Designing a nanobody against a SiaC family protein

The target is a SiaC family regulatory phosphoprotein domain-containing protein from Ekhidna.

Target sequence: MEPIKIYPTRTTPAVLLDPNRGVFKMYGRSSPENSVQFYDPIRVNLTKIPGEKVDVRIKLEYFNTSSSKCIYDLLKEIKALRDKGKDVIVRWYYDEDDEDMLEAGEDYSDLLDLPFKFIEYHPKDEYQKTA

Starting nanobody, numbered sequentially along its chain: ELQLVESGGGLVQAGGSLTVSCAASGDDNIIERMGWSRQAPGKERELVAEINLVGRTYYADTVKGRFTISRDNAKNTLYLQMNSLKPEDTAMYYCAARTDSDDDGRYRHWGQGTQVTVSG

The two are predicted to dock like this:
């Protein structure tokens, strides 16, 4: 099964879905013109993960309302994999200053009865590293 | 796994221009941030410019207005356009990357460097 690799744009996140390794990563910003068109291929390929382990990492600076629905549908597929007995870990990343993003992750986790690991990060530290 | 290969360094006269590039390959991770650092003889390595996943940039004050960082996401290639070069820009220029697996916020993937020498 070939991985899905989507490079980020101003309005769509980077996506790496490697079904053979059970790895799904989605990073960036999400406000596509057509959220269903962007997300549907990803959702379909999530159903094809053959192994027992599923490692999901979601780090979004922003997503709009249409993306919110599509993200719910992706997480629902991940919940379905867990209900079938797969070992699923979902890591939801949030900026320490972005309480709304933390709350969004908590809402998805509660709504789907799907445990998340919440991971705080500091984007301002990106520009303070010494060589 | 992730490999960074720089190119484009060389000799240039003061006031001239040069572009260096860095090709990234060979990884199943998301590259969250890429940057250029430089090290002149007898000095500490310093961050020159960086660009993150969504296109936000940072420049050191010493190069602001003269250097432009850019990223071609489709080719996974980083560029640094250097204009109005000065002798004090002479240094080894290193490409660096941080992936989503680098949890401490540090650049953990580095190229071999490319020498930029500004004469005159």
């Amino acid at each position: 099964m070939e991985p899905i690799k989507i490079y980020p744009t101003r309005t769509t996140p980077a996506v790496l879905l490697d079904p053979n390794r059970g790895v799904f990563k989605m990073y960036g910003r999400s406000s596509p013109e057509n959220s269903v068109q962007f997300y549907d291929p990803i959702r379909v390929n999530l159903t094809k993960i053959p192994g027992e382990k599923v490692d999901v990492r979601i780090k979004l600076e922003y997503f709009n309302t249409s993306s919110s629905k599509c993200i719910y549908d992706l997480l629902k597929e991940i919940k379905a994999l867990r209900d079938k007995g797969k070992d699923v870990i979902v890591r939801w990343y949030y900026d320490e200053d972005d309480e709304d993003m933390l709350e969004a992750g908590e809402d998805y986790s509660d709504l789907l009865d799907l445990p998340f690991k919440f991971i705080e990060y500091h984007p301002k530290d990106e520009y303070q590293k010494t060589a | 796994e992730l490999q960074l290969v720089e190119s484009g360094g060389g000799l240039v006269q003061a006031g001239g221009s040069l572009t260096v590039s860095c090709a990234a390959s060979g990884d199943d991770n998301i590259i969250e941030r890429m940057g250029w650092s430089r090290q002149a003889p007898g000095k500490e390595r310093e961050l020159v410019a960086e660009i993150n996943l969504v296109g936000r940039t940072y420049y050191a004050d010493t190069v602001k207005g003269r250097f432009t960082i850019s990223r071609d996401n489709a080719k996974n290639t980083l560029y640094l356009q250097m204009n109005s070069l000065k002798p004090e820009d002479t240094a080894m220029y290193y490409c660096a990357a941080r992936t989503d697996s680098d949890d401490d916020g540090r650049y953990r993937h580095w190229g071999q460097g490319t020498q930029v020498t500004v004469s005159g």

All structures and outcomes here are computed predictions, and none has been checked by experiment.

1. What happens when E50R reverses a charge in the nanobody's CDR2? Result: The mutant ranks far worse than the starting design. Glu50 only grazes the target's Glu126 and Tyr127, and with arginine there is no reliable model of the complex. Such faint contacts do not explain the loss, but a nearby acidic target residue is evidently no guarantee that a positive charge will help.

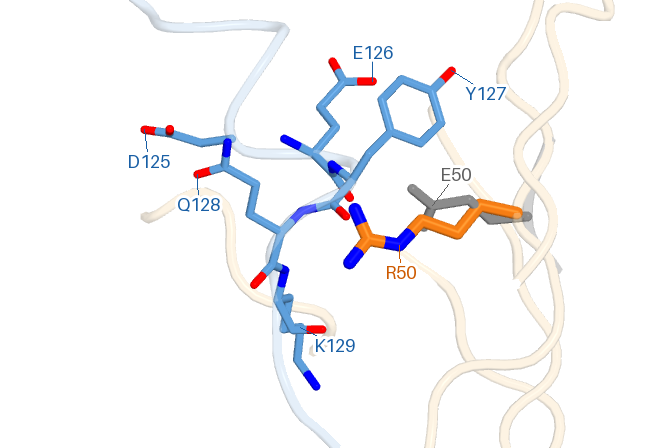
E50R, overlaid on the earlier pose, with the old side chain in gray, the new one in orange and target residues, including Glu126 and Tyr127, in blue. Each close-up shows one of several predicted models, with close polar atoms joined by dashes; the text goes by what most predictions agree on, which may be fewer bonds.

2. How does L53I, which moves the branch point of a CDR2 side chain, compare with the start? Result: It ranks worse. Leu53 rests against the target's Pro8, Ala14 and Tyr27, whereas the mutant cannot be placed with confidence. Both side chains are hydrophobic and equal in size, so shape probably matters here, either for this patch or for the loop itself.

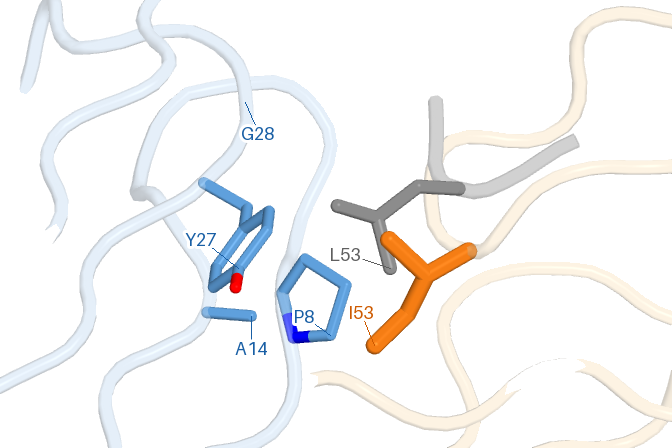
L53I beside target Pro8, Ala14 and Tyr27.

3. What does I30M do in CDR1? Result: It is predicted to be harmful. Ile30 lies against the target's Ala14 and the strand residues Leu16, Lys25 and Tyr27. The mutant's position is uncertain, but a compact, branched side chain may suit this surface better than the longer, more flexible methionine.

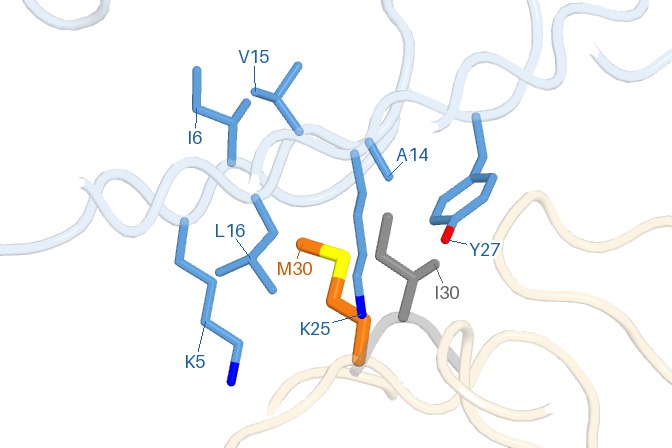
I30M with target Ala14, Leu16, Lys25 and Tyr27.

4. What follows if Y58W enlarges an aromatic side chain in CDR2? Result: The mutation is predicted to be harmless, ranking about level with the start, and is not kept. Tyr58 touches the target's Tyr127; Trp58 makes no lasting contact, and the binder's Arg33 meets Tyr127 instead. The salt bridge from binder Asp28 to target Arg21 disappears, as does a close approach of like charges between binder Arg98 and target Lys59. These changes may roughly cancel.

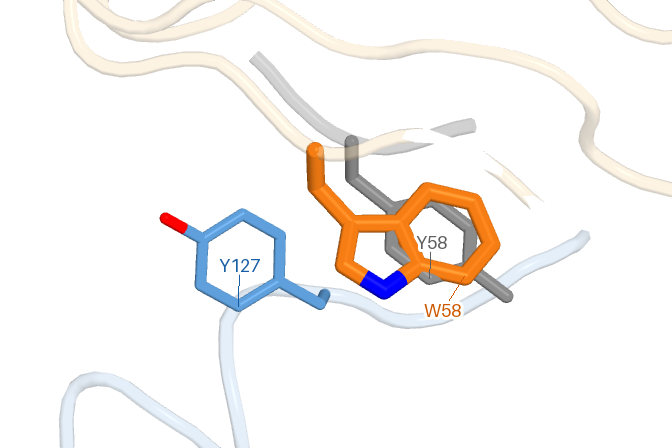
Y58W near target Tyr127.

5. How do D27I and D28P in CDR1 fare together with L53E in CDR2? Result: The mutant ranks far worse. In the starting design, Asp27 brushes target Lys5, Asp28 pairs with target Arg21, and Leu53 covers target Pro8, Ala14 and Tyr27. No dependable arrangement emerges for the mutant. Placing a charge on that nonpolar patch could be costly, as could constraining CDR1 with proline, but the effects cannot be separated.

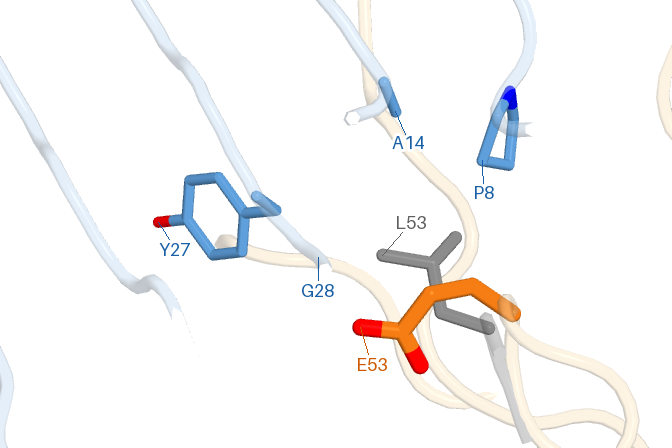
L53E, overlaid on the earlier pose, with target Pro8, Ala14 and Tyr27.

6. What is the effect of adding a ring to CDR2 with N52Y? Result: It is predicted to be harmful. Asn52 only just reaches the target's Glu61 and Glu126, and the tyrosine's contacts cannot be assigned reliably. There may be too little room for the ring, though the contacts alone do not establish that.

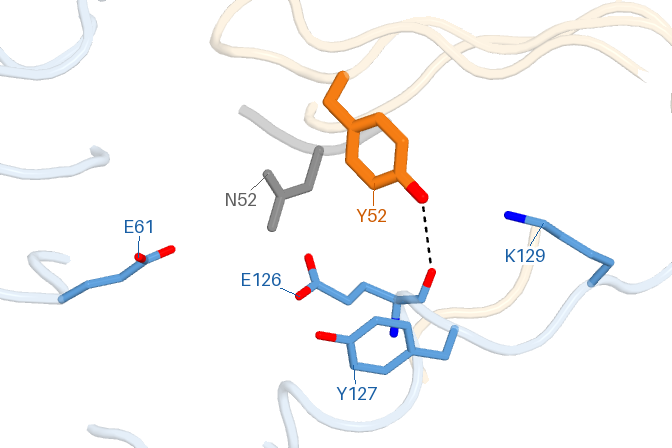
N52Y near target Glu61, Glu126 and Tyr127.

7. What if D28F exchanges a CDR1 acid for an aromatic residue? Result: The mutant ranks better and becomes the current lead. Asp28 forms a salt bridge with the target's Arg21, but also sits close to the target's negatively charged Asp18. Phe28 instead settles against target Pro3, Leu16 and Asp18, while its backbone hydrogen-bonds to target Lys25. Removing repulsion and burying more nonpolar surface probably outweigh the lost salt bridge.

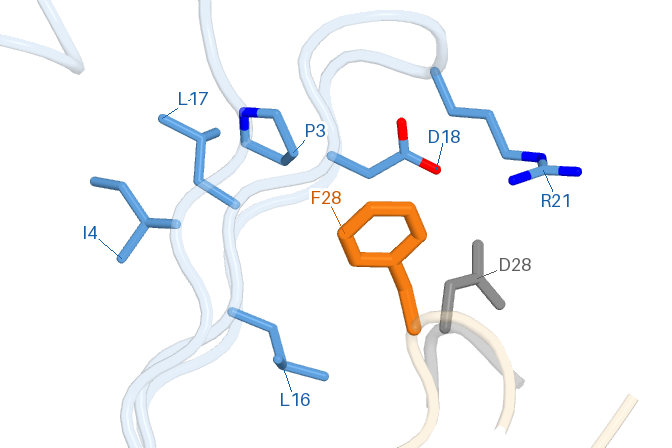
D28F among target Pro3, Leu16, Asp18 and Arg21.

8. With Phe28 carried forward, how does V54W in CDR2 perform? Result: It ranks far worse than the current lead. Val54 fits against the target's loop residues Gly28, Arg29 and Glu61, while the tryptophan mutant has no well-defined placement. A site that valine already fills may be unable to take a bulky indole ring.

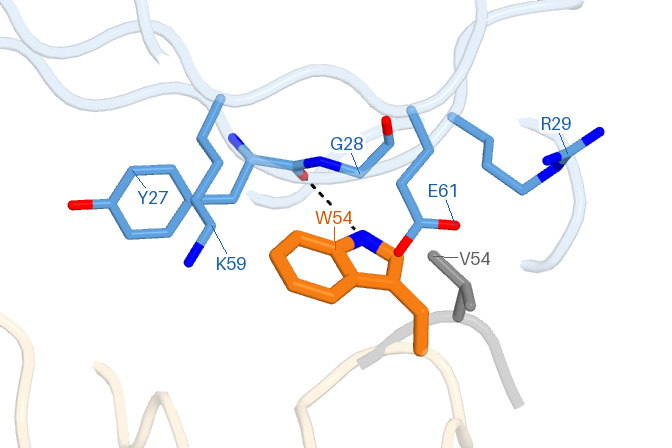
V54W with target Gly28, Arg29 and Glu61.

9. What does L53I do now that Phe28 is present? Result: It is predicted to be very harmful. In the current lead, Leu53 contacts the target's Pro8 and Tyr27, and isoleucine again leaves the complex uncertain. A loss in both backgrounds strengthens the inference that hydrophobicity alone is insufficient at this position.

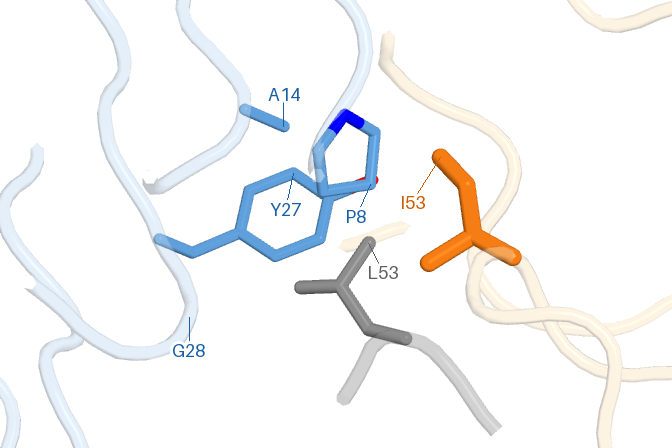
L53I next to target Pro8, Tyr27 and Gly28.

10. Where does Y58V, which shrinks a CDR2 side chain, rank? Result: It ranks far worse. Tyr58 has no persistent target contact in the current lead, and the mutant yields no trustworthy pose, so contacts offer no explanation. Since tryptophan is tolerated in the starting design, a large aromatic residue here may support the nanobody's own structure.

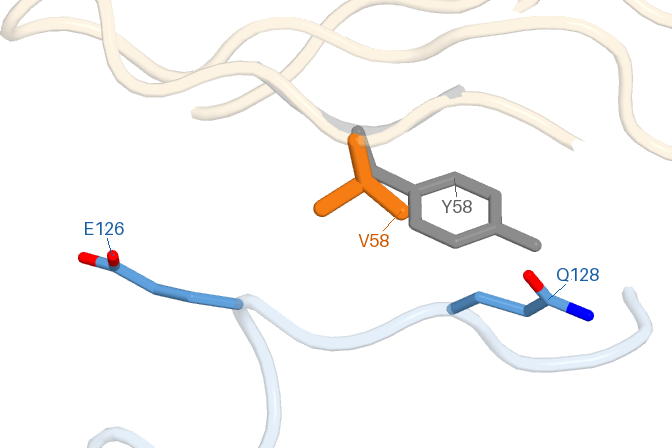
Y58V, overlaid on the earlier pose, near target Glu126 and Gln128.

11. What happens when D100L removes a charge from CDR3? Result: The mutation is predicted to be very harmful. Asp100 lies against the target's Lys25 and Tyr27 and forms a salt bridge with that lysine. The mutant's binding mode is unresolved, but leucine cannot make this charge pair, which is a likely reason for the loss.

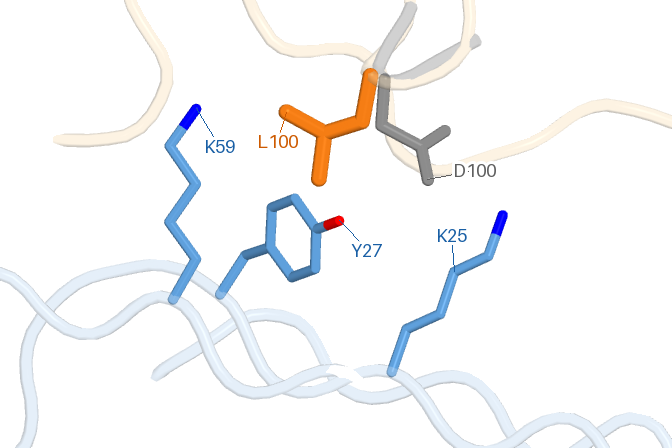
D100L, overlaid on the earlier pose, with target Lys25, Tyr27 and Lys59.

12. What comes of combining N52R and V54Q in CDR2 with G105E in CDR3? Result: The mutant ranks far worse. Of the original residues, only Val54 is firmly engaged, against target Gly28, Arg29 and Glu61; Asn52 has no stable partner, and Gly105 skims target Lys129. The new contacts are too uncertain to read. Crowding at positions 52 and 54 would fit the earlier mutants, but no single mutation can be blamed.

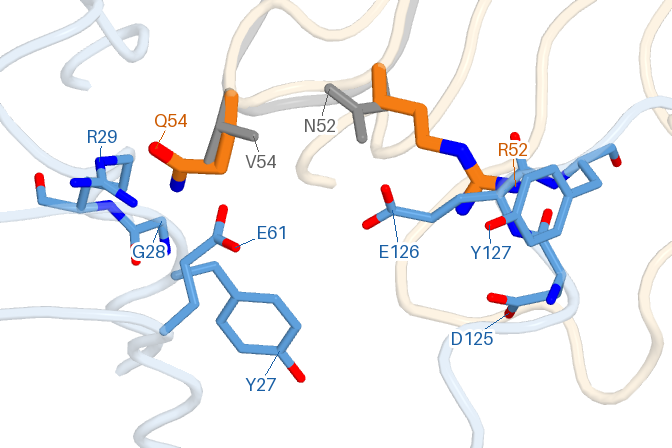
V54Q and N52R, overlaid on the earlier pose, near target Arg29, Glu61 and Glu126.

13. How does N29V in CDR1 affect the design? Result: It is predicted to be helpful and joins Phe28 in the current lead. Asn29 lightly touches target Leu16 and Lys25, while Val29 has no consistent contact. The binder's Phe28 now reaches target Lys5 and Tyr7, and its Asp103 pairs with target Arg57. In exchange, Phe28 loses target Asp18 and its hydrogen bond to Lys25, and binder Ile30 leaves target Leu16. The benefit therefore seems indirect, perhaps arising from how the loop sits.

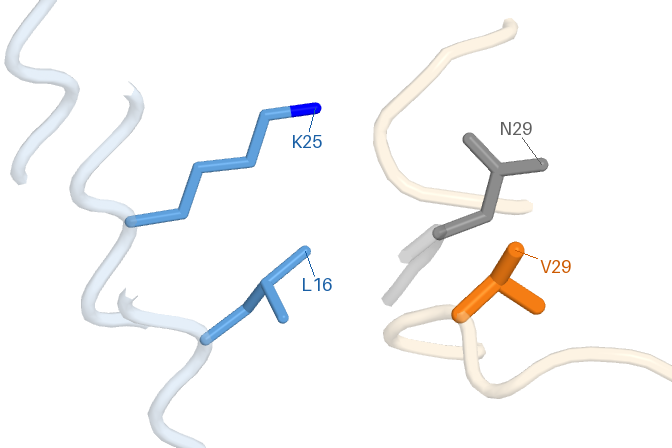
N29V near target Leu16 and Lys25.

14. What do S101E, D103P and G105P do together in CDR3? Result: The mutant ranks better, and all three mutations enter the current lead. Whereas Ser101 scarcely reaches target Lys25, Glu101 forms salt bridges with the target's Arg21, Lys25 and Arg57. Neither proline holds a target contact, so Asp103's bridge to Arg57 goes, along with Gly105's faint contact with target Glu126 and Lys129. The nanobody also shifts: its Asp27 pairs with target Lys5, its Phe28 trades target Tyr7 and Leu16 for Pro3 and Leu17, and its Ile30 leaves target Ala14. Glutamate plausibly suits the basic cluster and the prolines may stiffen the loop, but this comparison cannot divide the credit.

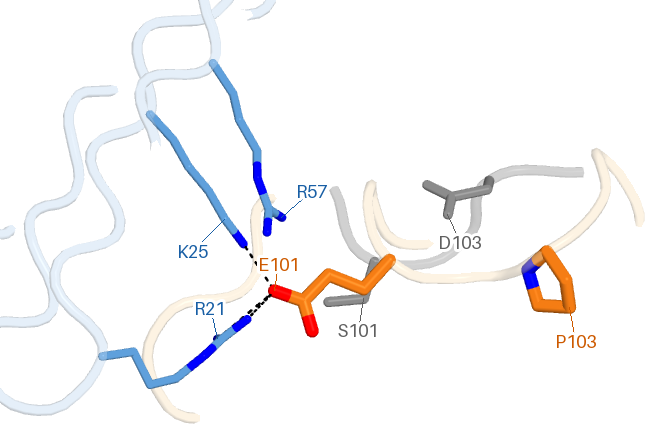
S101E and D103P with target Arg21, Lys25 and Arg57.

15. What if L53R puts a long, positively charged side chain in CDR2? Result: It is predicted to be very harmful. Leu53 contacts target Pro8 and Tyr27, but Arg53 keeps only Pro8. The nanobody moves, its Asp27 switching from target Lys5 to Arg21 and its Phe28 losing target Pro3 and Leu17. A charged group probably fits poorly where leucine sits, with consequences that reach CDR1.

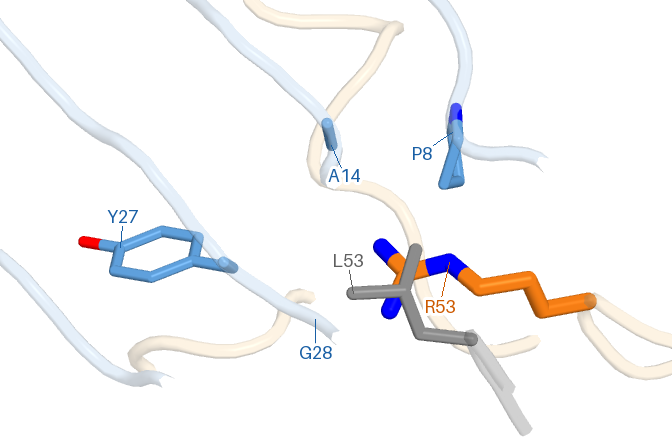
L53R beside target Pro8, Ala14 and Tyr27.

16. How does E101S fare, restoring serine while both CDR3 prolines stay? Result: The mutant ranks far worse. The salt bridges to target Arg21, Lys25 and Arg57 give way to a hydrogen bond with Lys25. CDR1 also returns toward its earlier contacts, and binder Asp27 loses target Lys5. This mutant isolates Glu101 as important to the current lead, probably because it has both the charge and the reach to engage the basic cluster.

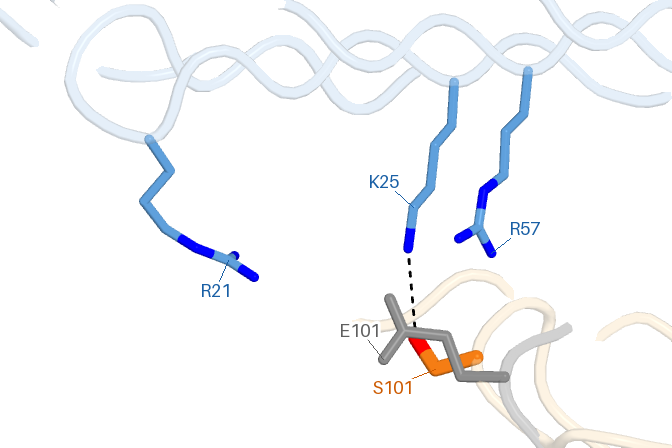
E101S with target Arg21, Lys25 and Arg57.

17. What is the effect of Y59N in CDR2? Result: It is predicted to be harmless, ranking about the same, and the current lead keeps its tyrosine. Neither Tyr59 nor Asn59 maintains contact with the target. Compare neighbouring Tyr58, where a smaller residue is costly: a lack of contacts does not by itself tell us whether a position is free to change.

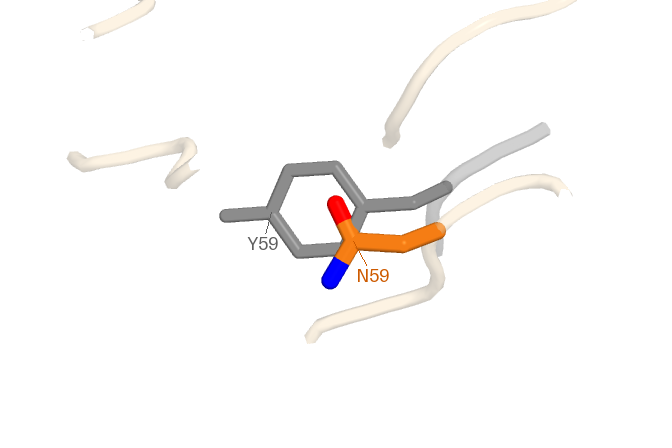
Y59N, with no target residue close enough to be drawn.

18. How do L53I and T57S in CDR2 combine with E101S in CDR3? Result: The mutant ranks far worse. Ile53 retains leucine's contacts with target Pro8 and Tyr27, and position 57 has no regular partner before or after. Ser101 loses hold of target Arg21, Lys25 and Arg57, while binder Asp27 and Phe28 both lose target Lys5. L53I and E101S are each predicted to be harmful alone, so both may contribute; the effect of T57S is unknown.

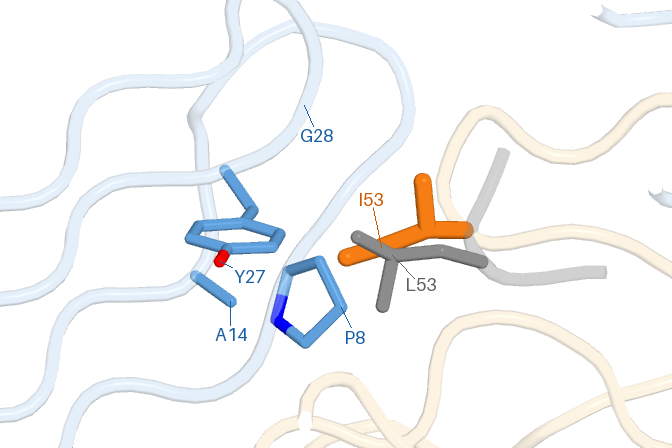
L53I with target Pro8, Ala14, Tyr27 and Gly28.

The best design overall is mutant 14, which carries D28F, N29V, S101E, D103P and G105P. It ranks far better than the start, and its interface is predicted with confidence.

Final sequence: ELQLVESGGGLVQAGGSLTVSCAASGDFVIIERMGWSRQAPGKERELVAEINLVGRTYYADTVKGRFTISRDNAKNTLYLQMNSLKPEDTAMYYCAARTDEDPDPRYRHWGQGTQVTVSG

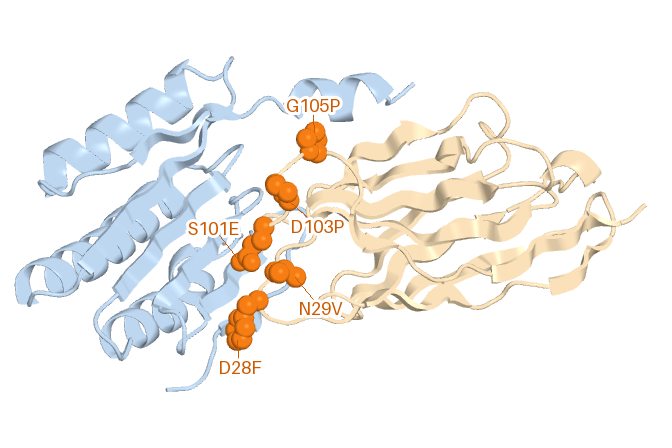
The whole final complex, with the target in pale blue, the binder in pale orange and side chains that differ from the start as orange spheres.

What, then, does this target want from a binder? The predictions favor acidic CDR3 residues facing its basic cluster: Asp100 for target Lys25, and Glu101 for target Arg21, Lys25 and Arg57. Further modelled salt bridges join binder Asp27, Glu32 and Arg56 to target Lys5, Lys59 and Glu61, respectively, and the binder's framework residue Asn73 hydrogen-bonds to the backbone of target Pro8, though none of these positions is tested alone.

They also favor closely fitting nonpolar side chains: aromatic Phe28 against the target surface around Pro3 and Leu17, Ile30 and Leu53 against target Tyr27, and small Val54 beside target Gly28 and Arg29. Away from the direct contacts, they support valine at binder position 29 and an aromatic residue at 58.

The changes they disfavor in the binder are methionine at 30, arginine at 50, extra bulk at 52 or 54, a charge or altered branching at 53, and loss of the acid at 100 or 101.